The target is RNase P protein component 4: MREAREAVRFLVQEVYKDPQSGLSELQARLARRMAQKFRLKMPYELRILFCKRCKAYSPPIFGKTIRIRKGRIIFTCLRCGKKYRLFYKDVNRSSADRPSSP

The starting antibody Fv, numbered sequentially along each chain: VH: QVQLVQSGAEVKETGESLNISCKVSGNSFTDDILSWVRQMPGNGLEWMGRIILGYSATNYRPSFQGHVTISADKSTSTAYLQWRSLKASDTAMYYCAREMDHDDDDDDYSASLDIWGQGTMVTVSS VL: EIVMTQSPLTLPVTPGAPASISCRSSQSLVDDDGNNYLDWYLQKPGQSPQLLIYLASNRFSGVPDRFSGSGSGTDFTLKISRVEAEDVGVYYCMQSLEYPDFGQGTRLEIK

Here is the predicted structure of the unmutated complex.
Amino acid sequence: MREAREAVRFLVQEVYKDPQSGLSELQARLARRMAQKFRLKMPYELRILFCKRCKAYSPPIFGKTIRIRKGRIIFTCLRCGKKYRLFYKDVNRSSADRPSSP
Amino acid sequence: QVQLVQSGAEVKETGESLNISCKVSGNSFTDDILSWVRQMPGNGLEWMGRIILGYSATNYRPSFQGHVTISADKSTSTAYLQWRSLKASDTAMYYCAREMDHDDDDDDYSASLDIWGQGTMVTVSS
Amino acid sequence: EIVMTQSPLTLPVTPGAPASISCRSSQSLVDDDGNNYLDWYLQKPGQSPQLLIYLASNRFSGVPDRFSGSGSGTDFTLKISRVEAEDVGVYYCMQSLEYPDFGQGTRLEIK
């Protein structure tokens, strides 16, 4: 259990170092499978790496567009157009590839 | 305020190419999404595909993949529906429609088509 | 592909009477967020379609309150409390979980 949580955290950190690599997609999918298998709470940083609609690996910037509007962040999946809304107080400093908001 | 203005009716022969357009009049965003919907004579509505205007990112219904091309010119906020070689079965009314933008206080997102163009009638004779 | 089946296909209605249109999907339209991804559209004679109801029950801006949507999962209903002459046209349900699919349409007629 503790080892699985630490492995998921490590994999997610590696993904955000280079989200576009083929290795990073595999690491993100492994992290998700491990979190599901061991019934771990998925951190937002892992959930946003995927699209809920088309299930594609869709990391912020590279697989989703980002728009800041009226105190929220809007993501749009570049593969299927599914939009996601994230309010600032629900975001722990935004994704690794975006500047933090006040 | 926002309107979708489509190009005029087309009368073509089989084998000809065609490009019809849908221009967003008014304010638009780079993440605005336009869909193309076909209505064959005497028939219902059929969703063909969508495009994210500012990124030219497309998503097709599989049955239309490879048969039409959806593209955009972000400088003019215009989407296009293109055929390389028309068939008689392409005779239909073609609508463009915008996916609803939920940028107000509404927390529910949907891919609902809230603004529709006037339609472009395409007639293909053999 | 999600098959969308509407009933009835033709609906003659006396002016001022209520109307009810059914839409059934071949699979659940509920996503992980708990919303039902089902819309209702009206195409009046000679016009483009217009959105009436989104996410099964939300009335689009400017749509009269005599229109209401209900249902969940696979069974959905559009109700018109009192039909007016301007309500004539073809009503379509549409699912938007992935590739949108329309129902075959219900033509509402004044008898």
């Amino acid at each position: 259990m503790r080892e699985a949580r630490e492995a998921v955290r490590f994999l997610v950190q590696e993904v955000y170092k280079d989200p576009q690599s083929g290795l990073s997609e595999l690491q993100a999918r492994l992290a998700r499978r491990m979190a599901q298998k061991f019934r771990l709470k998925m951190p937002y940083e892992l959930r946003i790496l995927f699209c809920k609609r088309c299930k594609a690996y869709s990391p912020p910037i590279f697989g989703k567009t980002i728009r800041i509007r009226k105190g929220r962040i809007i993501f749009t999946c570049l593969r299927c157009g599914k939009k996601y809304r994230l309010f600032y107080k629900d975001v722990n400093r935004s994704s690794a590839d975006r500047p933090s908001s006040p | 305020q926002v309107q979708l203005v489509q190009s005029g009716a087309e009368v073509k022969e089989t084998g000809e190419s065609l490009n019809i357009s849908c221009k967003v009049s008014g304010n638009s965003f780079t993440d605005d999404i336009l869909s193309w919907v076909r209505q064959m004579p005497g028939n219902g509505l059929e969703w063909m595909g969508r495009i994210i205007l500012g990124y030219s990112a497309t998503n097709y219904r599989p049955s239309f993949q490879g048969h039409v091309t959806i593209s955009a010119d972000k400088s003019t906020s215009t989407a296009y529906l293109q055929w390389r070689s028309l068939k008689a079965s392409d005779t239909a009314m073609y609508y463009c429609a915008r996916e609803m933008d939920h940028d107000d206080d509404d927390d529910d997102y949907s891919a609902s088509l809230d603004i529709w163009g006037q339609g472009t009638m395409v007639t293909v004779s053999s | 592909e999600i098959v969308m089946t509407q009933s009835p296909l033709t609906l003659p209605v006396t002016p001022g009477a209520p109307a009810s249109i059914s839409c059934r999907s071949s699979q659940s339209l509920v996503d992980d967020d708990g919303n039902n991804y089902l819309d209702w559209y009206l195409q009046k004679p000679g016009q483009s379609p217009q959105l009436l109801i989104y996410l099964a029950s939300n009335r689009f801006s400017g749509v009269p309150d005599r229109f209401s949507g209900s249902g969940s999962g696979t069974d959905f209903t559009l109700k018109i409390s009192r039909v007016e002459a301007e309500d004539v046209g073809v009503y379509y349900c549409m699912q938007s979980l992935e590739y949108p699919d329309f129902g075959q349409g219900t033509r509402l007629e004044i008898k």

All structures and binding effects here come from prediction, not from experiment.

The first mutant, heavy Y109I, replaces a CDR-H3 tyrosine lying against target Lys83 and Arg85. Predicted affinity falls, and no reliable pose emerges. A flat ring probably covers those long side chains better than a short, branched residue.

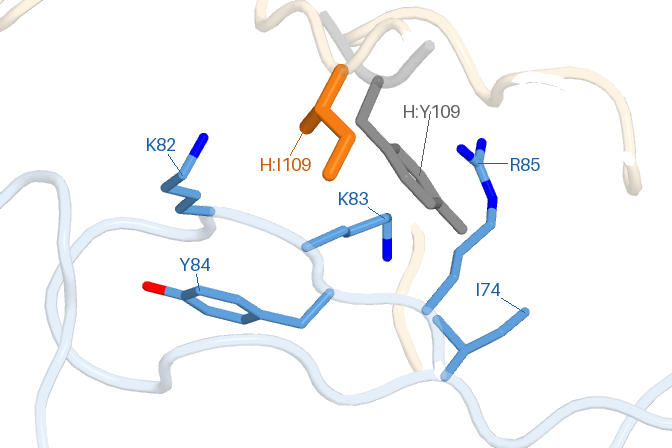
Heavy Y109I near target Lys83 and Arg85, with the old side chain gray, the new one orange and the target blue. The close-ups each come from a single predicted structure, whose polar contacts are dashed; only those that persist from model to model count as bonds in the text.

Heavy N59L + D101N alters an asparagine resting on target Cys80 and an aspartate paired with target Arg67. This is predicted to destabilize the complex, and the placement becomes uncertain. Losing the salt bridge is a plausible cause, though either change could be responsible.

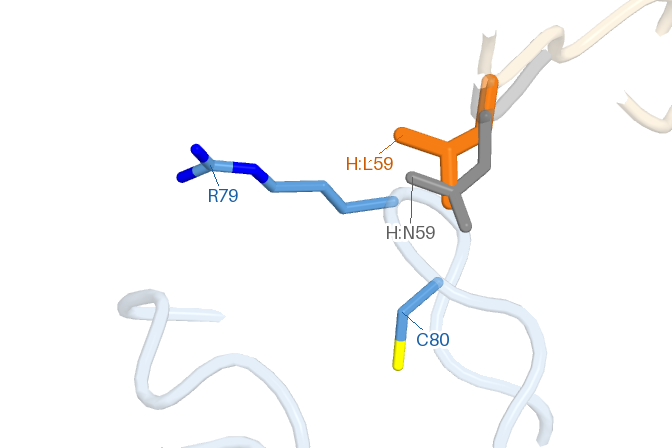
Heavy N59L beside target Arg79 and Cys80.

In heavy A57D + Y109F, the alanine touches target Leu78 and the tyrosine covers target Lys83 and Arg85. Predicted affinity drops, again without a dependable pose. A carboxylate may sit poorly against leucine, or the tyrosine hydroxyl may matter.

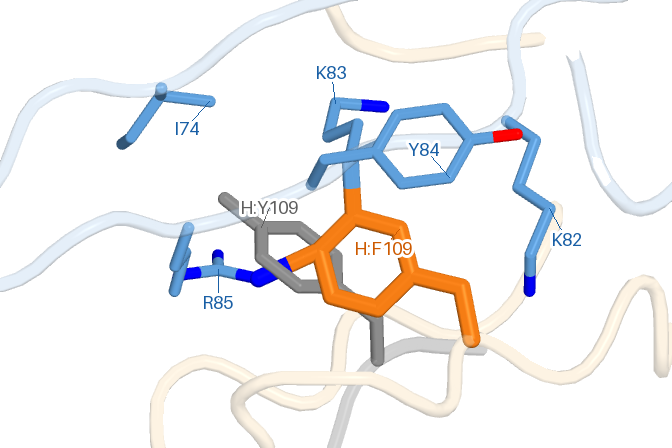
Heavy Y109F near target Lys83 and Arg85.

Light Y37Q removes a CDR-L1 tyrosine that hydrogen-bonds to target Lys82. The change is predicted to stabilize the complex, and this mutant becomes the incumbent. The glutamine finds no lasting partner, but light Asp32 now pairs with target Lys55, light Glu98 meets target Cys54, and heavy Asn59 meets target Arg79. Removing the ring may let neighboring loops settle closer.

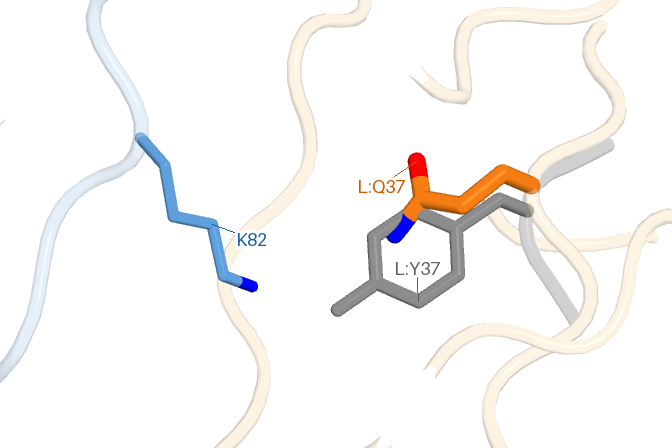
Light Y37Q beside target Lys82.

Next comes heavy D31Y + A57S with light S96E + L97F. Heavy Asp31 bridges target Arg67 and Lys83 and bonds to the latter's backbone, heavy Ala57 touches target Leu78, and both light residues graze target Arg53. Predicted affinity declines, and the pose is unresolved. Losing the well-connected aspartate is my main suspect, though it is not isolated.

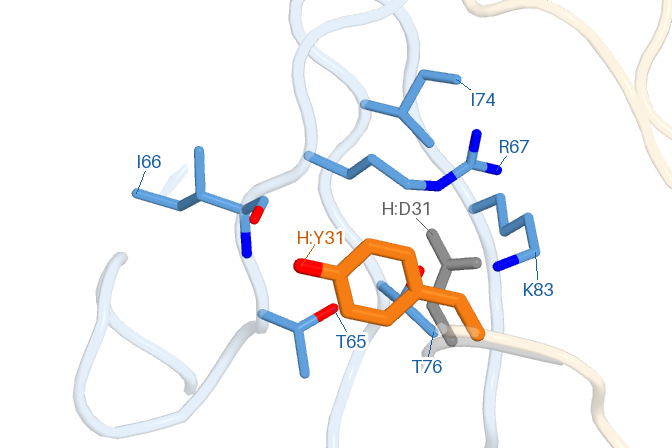
Heavy D31Y overlaid on the earlier pose, near target Arg67 and Lys83.

Heavy I33V + D106N trims an isoleucine on target Gly81 and neutralizes an aspartate with a backbone hydrogen bond to target Arg85. Predicted affinity rises, and both changes are kept. Both contacts persist, and heavy Asp101 regains its bridge to target Arg67, while heavy Arg50 loses its bond to target Cys80 and heavy Asn59 leaves target Arg79. Valine may fit better against glycine, or the acidic CDR-H3 may benefit from less self-repulsion.

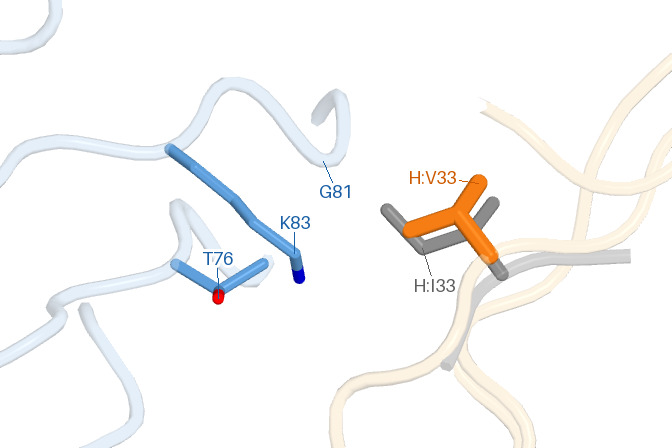
Heavy I33V near target Thr76, Gly81 and Lys83.

Heavy D32Y + V33I + T58A + N106D reverses those two changes, at target Gly81 and Arg85, and replaces residues that brush target Lys83 and Arg79, respectively. The mutant is predicted to destabilize the complex severely, and no trustworthy pose remains. The reversals probably contribute, and the bulky tyrosine may add crowding.

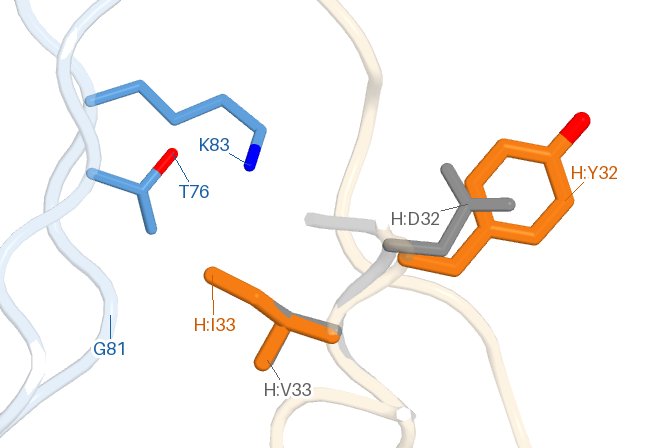
Heavy V33I + D32Y overlaid on the earlier pose, near target Gly81 and Lys83.

Heavy D105E with light E98L lengthens an aspartate that has no regular partner and replaces the glutamate against target Cys54. Predicted affinity improves, giving a new incumbent. Heavy Glu105 only skims target Arg85 and Phe87, whereas light Leu98 lies against target Arg53 and Cys54. That added nonpolar contact is the likelier explanation, although the changes are not separated.

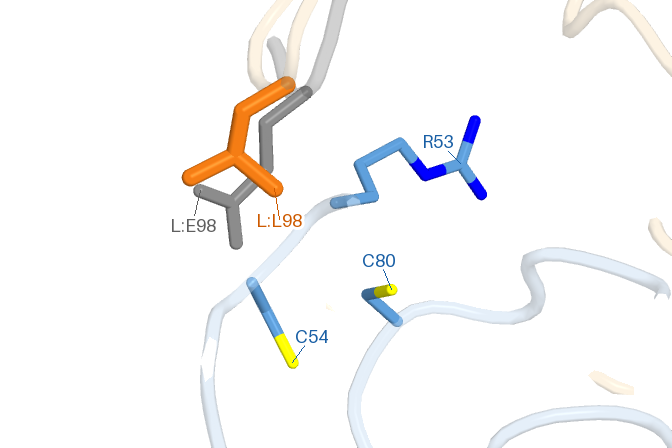
Light E98L near target Arg53, Cys54 and Cys80.

Heavy D103F + E105D replaces an aspartate that bridges target Arg69 and Lys70 and bonds to target Arg72, and shortens the glutamate skimming target Arg85 and Phe87. Predicted affinity is essentially unchanged, so the incumbent stays. Heavy Phe103 lies across target Lys83, Tyr84 and Arg85, heavy Asp105 loses touch, and heavy Asp31 gives up its bridge to target Lys83. Aromatic contact seems to offset the lost polar interactions.

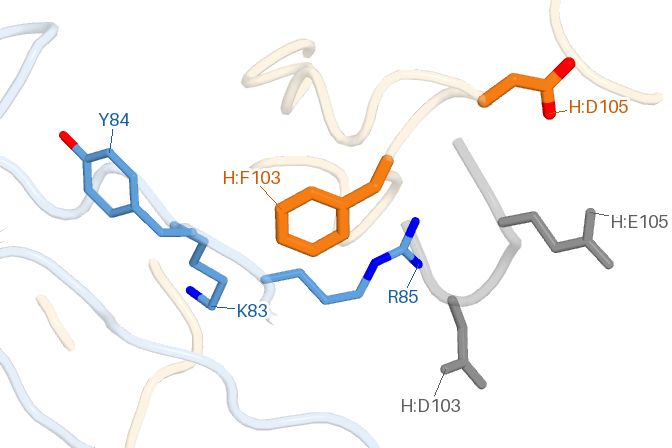
Heavy D103F + E105D near target Lys83, Tyr84 and Arg85, with the old binder overlaid on the new pose.

Heavy F29S + Y55E removes two rings, one on target Arg67 and the other on target Thr65 and Leu78. Predicted affinity falls. The serine hydrogen-bonds to target Arg67 and the glutamate keeps the tyrosine's neighbors, but heavy Asp31 loses its bridge to target Lys83. Less surface is probably buried, and leucine offers a carboxylate no partner.

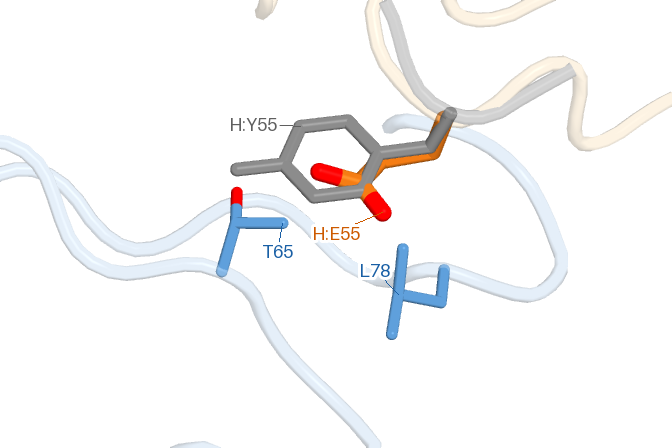
Heavy Y55E beside target Thr65 and Leu78.

Heavy D31G with light D33W removes the aspartate bridging target Arg67 and Lys83 and another paired with target Lys52. Predicted affinity falls sharply, with no settled pose. Neither replacement can form a salt bridge, so anchors on both chains are presumably lost.

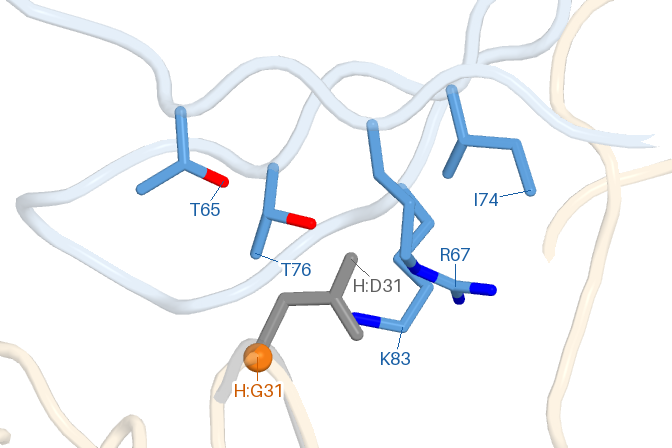
Heavy D31G overlaid on the earlier pose, near target Arg67, Thr76 and Lys83.

Heavy E105W with light D32E enlarges the residue skimming target Arg85 and Phe87 and extends the partner of target Lys55. The pair is predicted to destabilize the complex. Yet the tryptophan rests on target Phe87, and the glutamate keeps the bridge while reaching target Lys52. These contacts do not explain the loss.

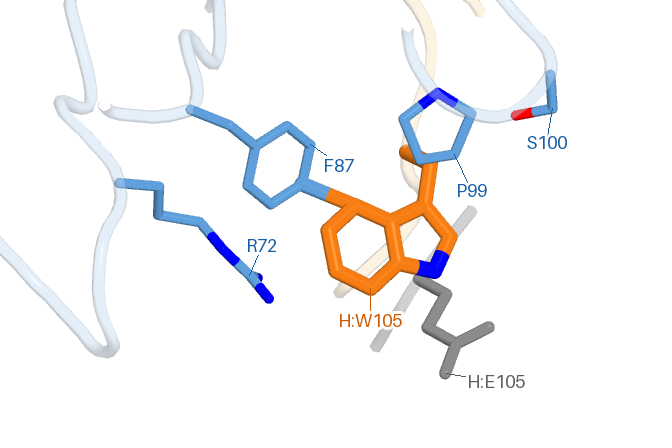
Heavy E105W near target Arg72 and Phe87, with the old binder overlaid on the new pose.

Heavy F29W + R50Q + H102Y comes with light S96N. Heavy Phe29 rests on target Arg67, heavy Arg50 sits near the like-charged target Arg53, heavy His102 grazes target Arg72 and Arg85, and light Ser96 grazes target Arg53. Predicted affinity rises, and this mutant takes over as the incumbent.

Heavy Trp29 stays on target Arg67, heavy Gln50 bonds to the backbone of target Cys80, and heavy Tyr102 spreads over target Ile74, Lys83, Tyr84 and Arg85. Light Asn96 hydrogen-bonds to target Arg53, and heavy Tyr109 to the backbone of target Lys83. Relieved repulsion and broader aromatic contact could both help, apparently outweighing losses such as heavy Glu99's bridge to target Arg53.

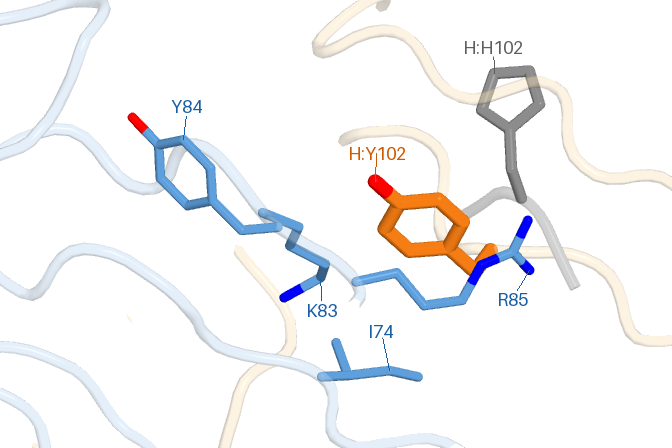
Heavy H102Y with target Ile74, Lys83, Tyr84 and Arg85.

Heavy T58S + Y109K changes a threonine brushing target Arg79 and the tyrosine that lies on target Lys83 and bonds to its backbone. This is predicted to destabilize the complex greatly. The pose shifts, the serine loses contact and the lysine merely grazes target Lys70. Losing the tyrosine probably hurts, as it did with isoleucine, and positive charge on this basic face may compound it.

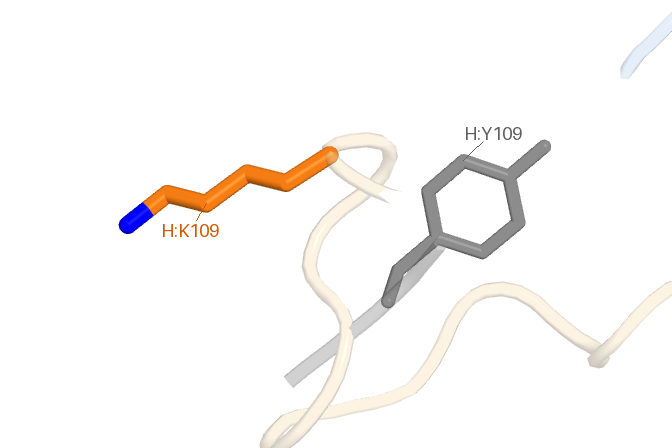
Heavy Y109K, with the old binder overlaid on the new pose and no target residue near enough to draw.

Heavy Y102D with light L97Q replaces the ring spanning target Ile74 and Lys83 through Arg85, and a leucine with a backbone bond to target Arg53. Predicted affinity drops. The glutamine keeps that bond and the aspartate bridges target Arg69, Arg72 and Arg85, but heavy Asp104 and Asp107 lose their bridges to target Lys70 and Arg85, respectively. The new acid may just compete with its neighbors while sacrificing the ring's coverage.

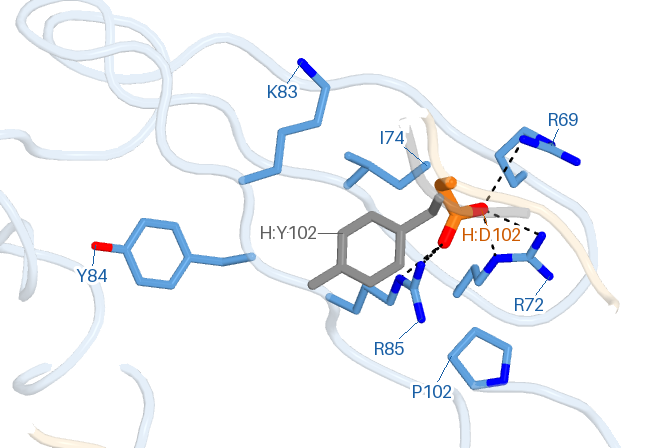
Heavy Y102D among target Arg69, Arg72, Ile74 and Arg85.

Light D33Q + L97E neutralizes the partner of target Lys52 and puts an acid at the position bonded to target Arg53. Predicted affinity falls steeply. The glutamine touches target Lys52 without a salt bridge. The glutamate keeps the backbone bond, but light Asn96 loses a hydrogen bond to target Arg53 and heavy Asp31 its bridge to target Lys83. Where the charge sits evidently matters, since the net charge is unchanged.

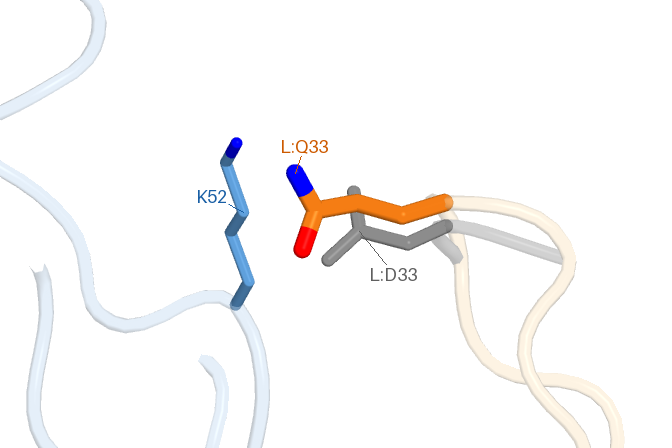
Light D33Q beside target Lys52.

The best design carries heavy F29W + I33V + R50Q + H102Y + D105E + D106N and light Y37Q + S96N + E98L. Its predicted affinity is far above the starting antibody's, with moderate confidence in the interface: VH: QVQLVQSGAEVKETGESLNISCKVSGNSWTDDVLSWVRQMPGNGLEWMGQIILGYSATNYRPSFQGHVTISADKSTSTAYLQWRSLKASDTAMYYCAREMDYDDENDDYSASLDIWGQGTMVTVSS VL: EIVMTQSPLTLPVTPGAPASISCRSSQSLVDDDGNNQLDWYLQKPGQSPQLLIYLASNRFSGVPDRFSGSGSGTDFTLKISRVEAEDVGVYYCMQNLLYPDFGQGTRLEIK

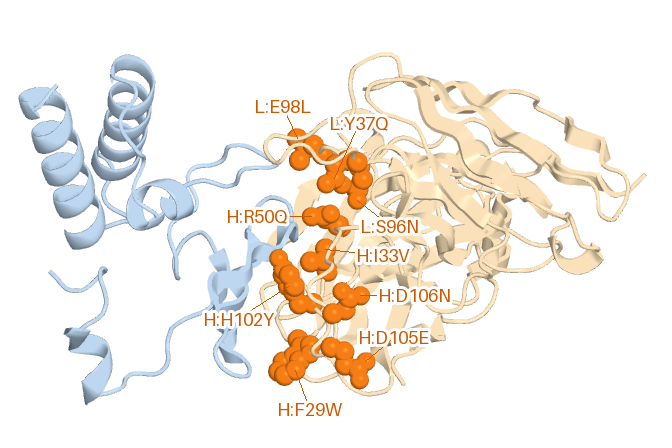
The final complex, with the target pale blue, the binder pale orange and changed side chains as orange spheres.

The predictions favor well-placed acids and rings against this basic surface, although most changes were tested in groups. Aspartates suit heavy 31, facing target Arg67 and Lys83, and light 33, facing target Lys52, with support from heavy 101, 104 and 107 and light 32. Tyrosines at heavy 102 and 109 cover the target strand around Lys83, while rings at heavy 29 and 55 cover target Arg67 and Leu78. Near target Arg53, neutral residues are favored: glutamine at heavy 50, asparagine at light 96 and leucine at light 98. Heavy 33 appears to suit valine, and light 37 does better with glutamine than tyrosine. The predictions argue against adding positive charge, removing the anchoring aspartates, or trading well-seated nonpolar and aromatic side chains for more acids.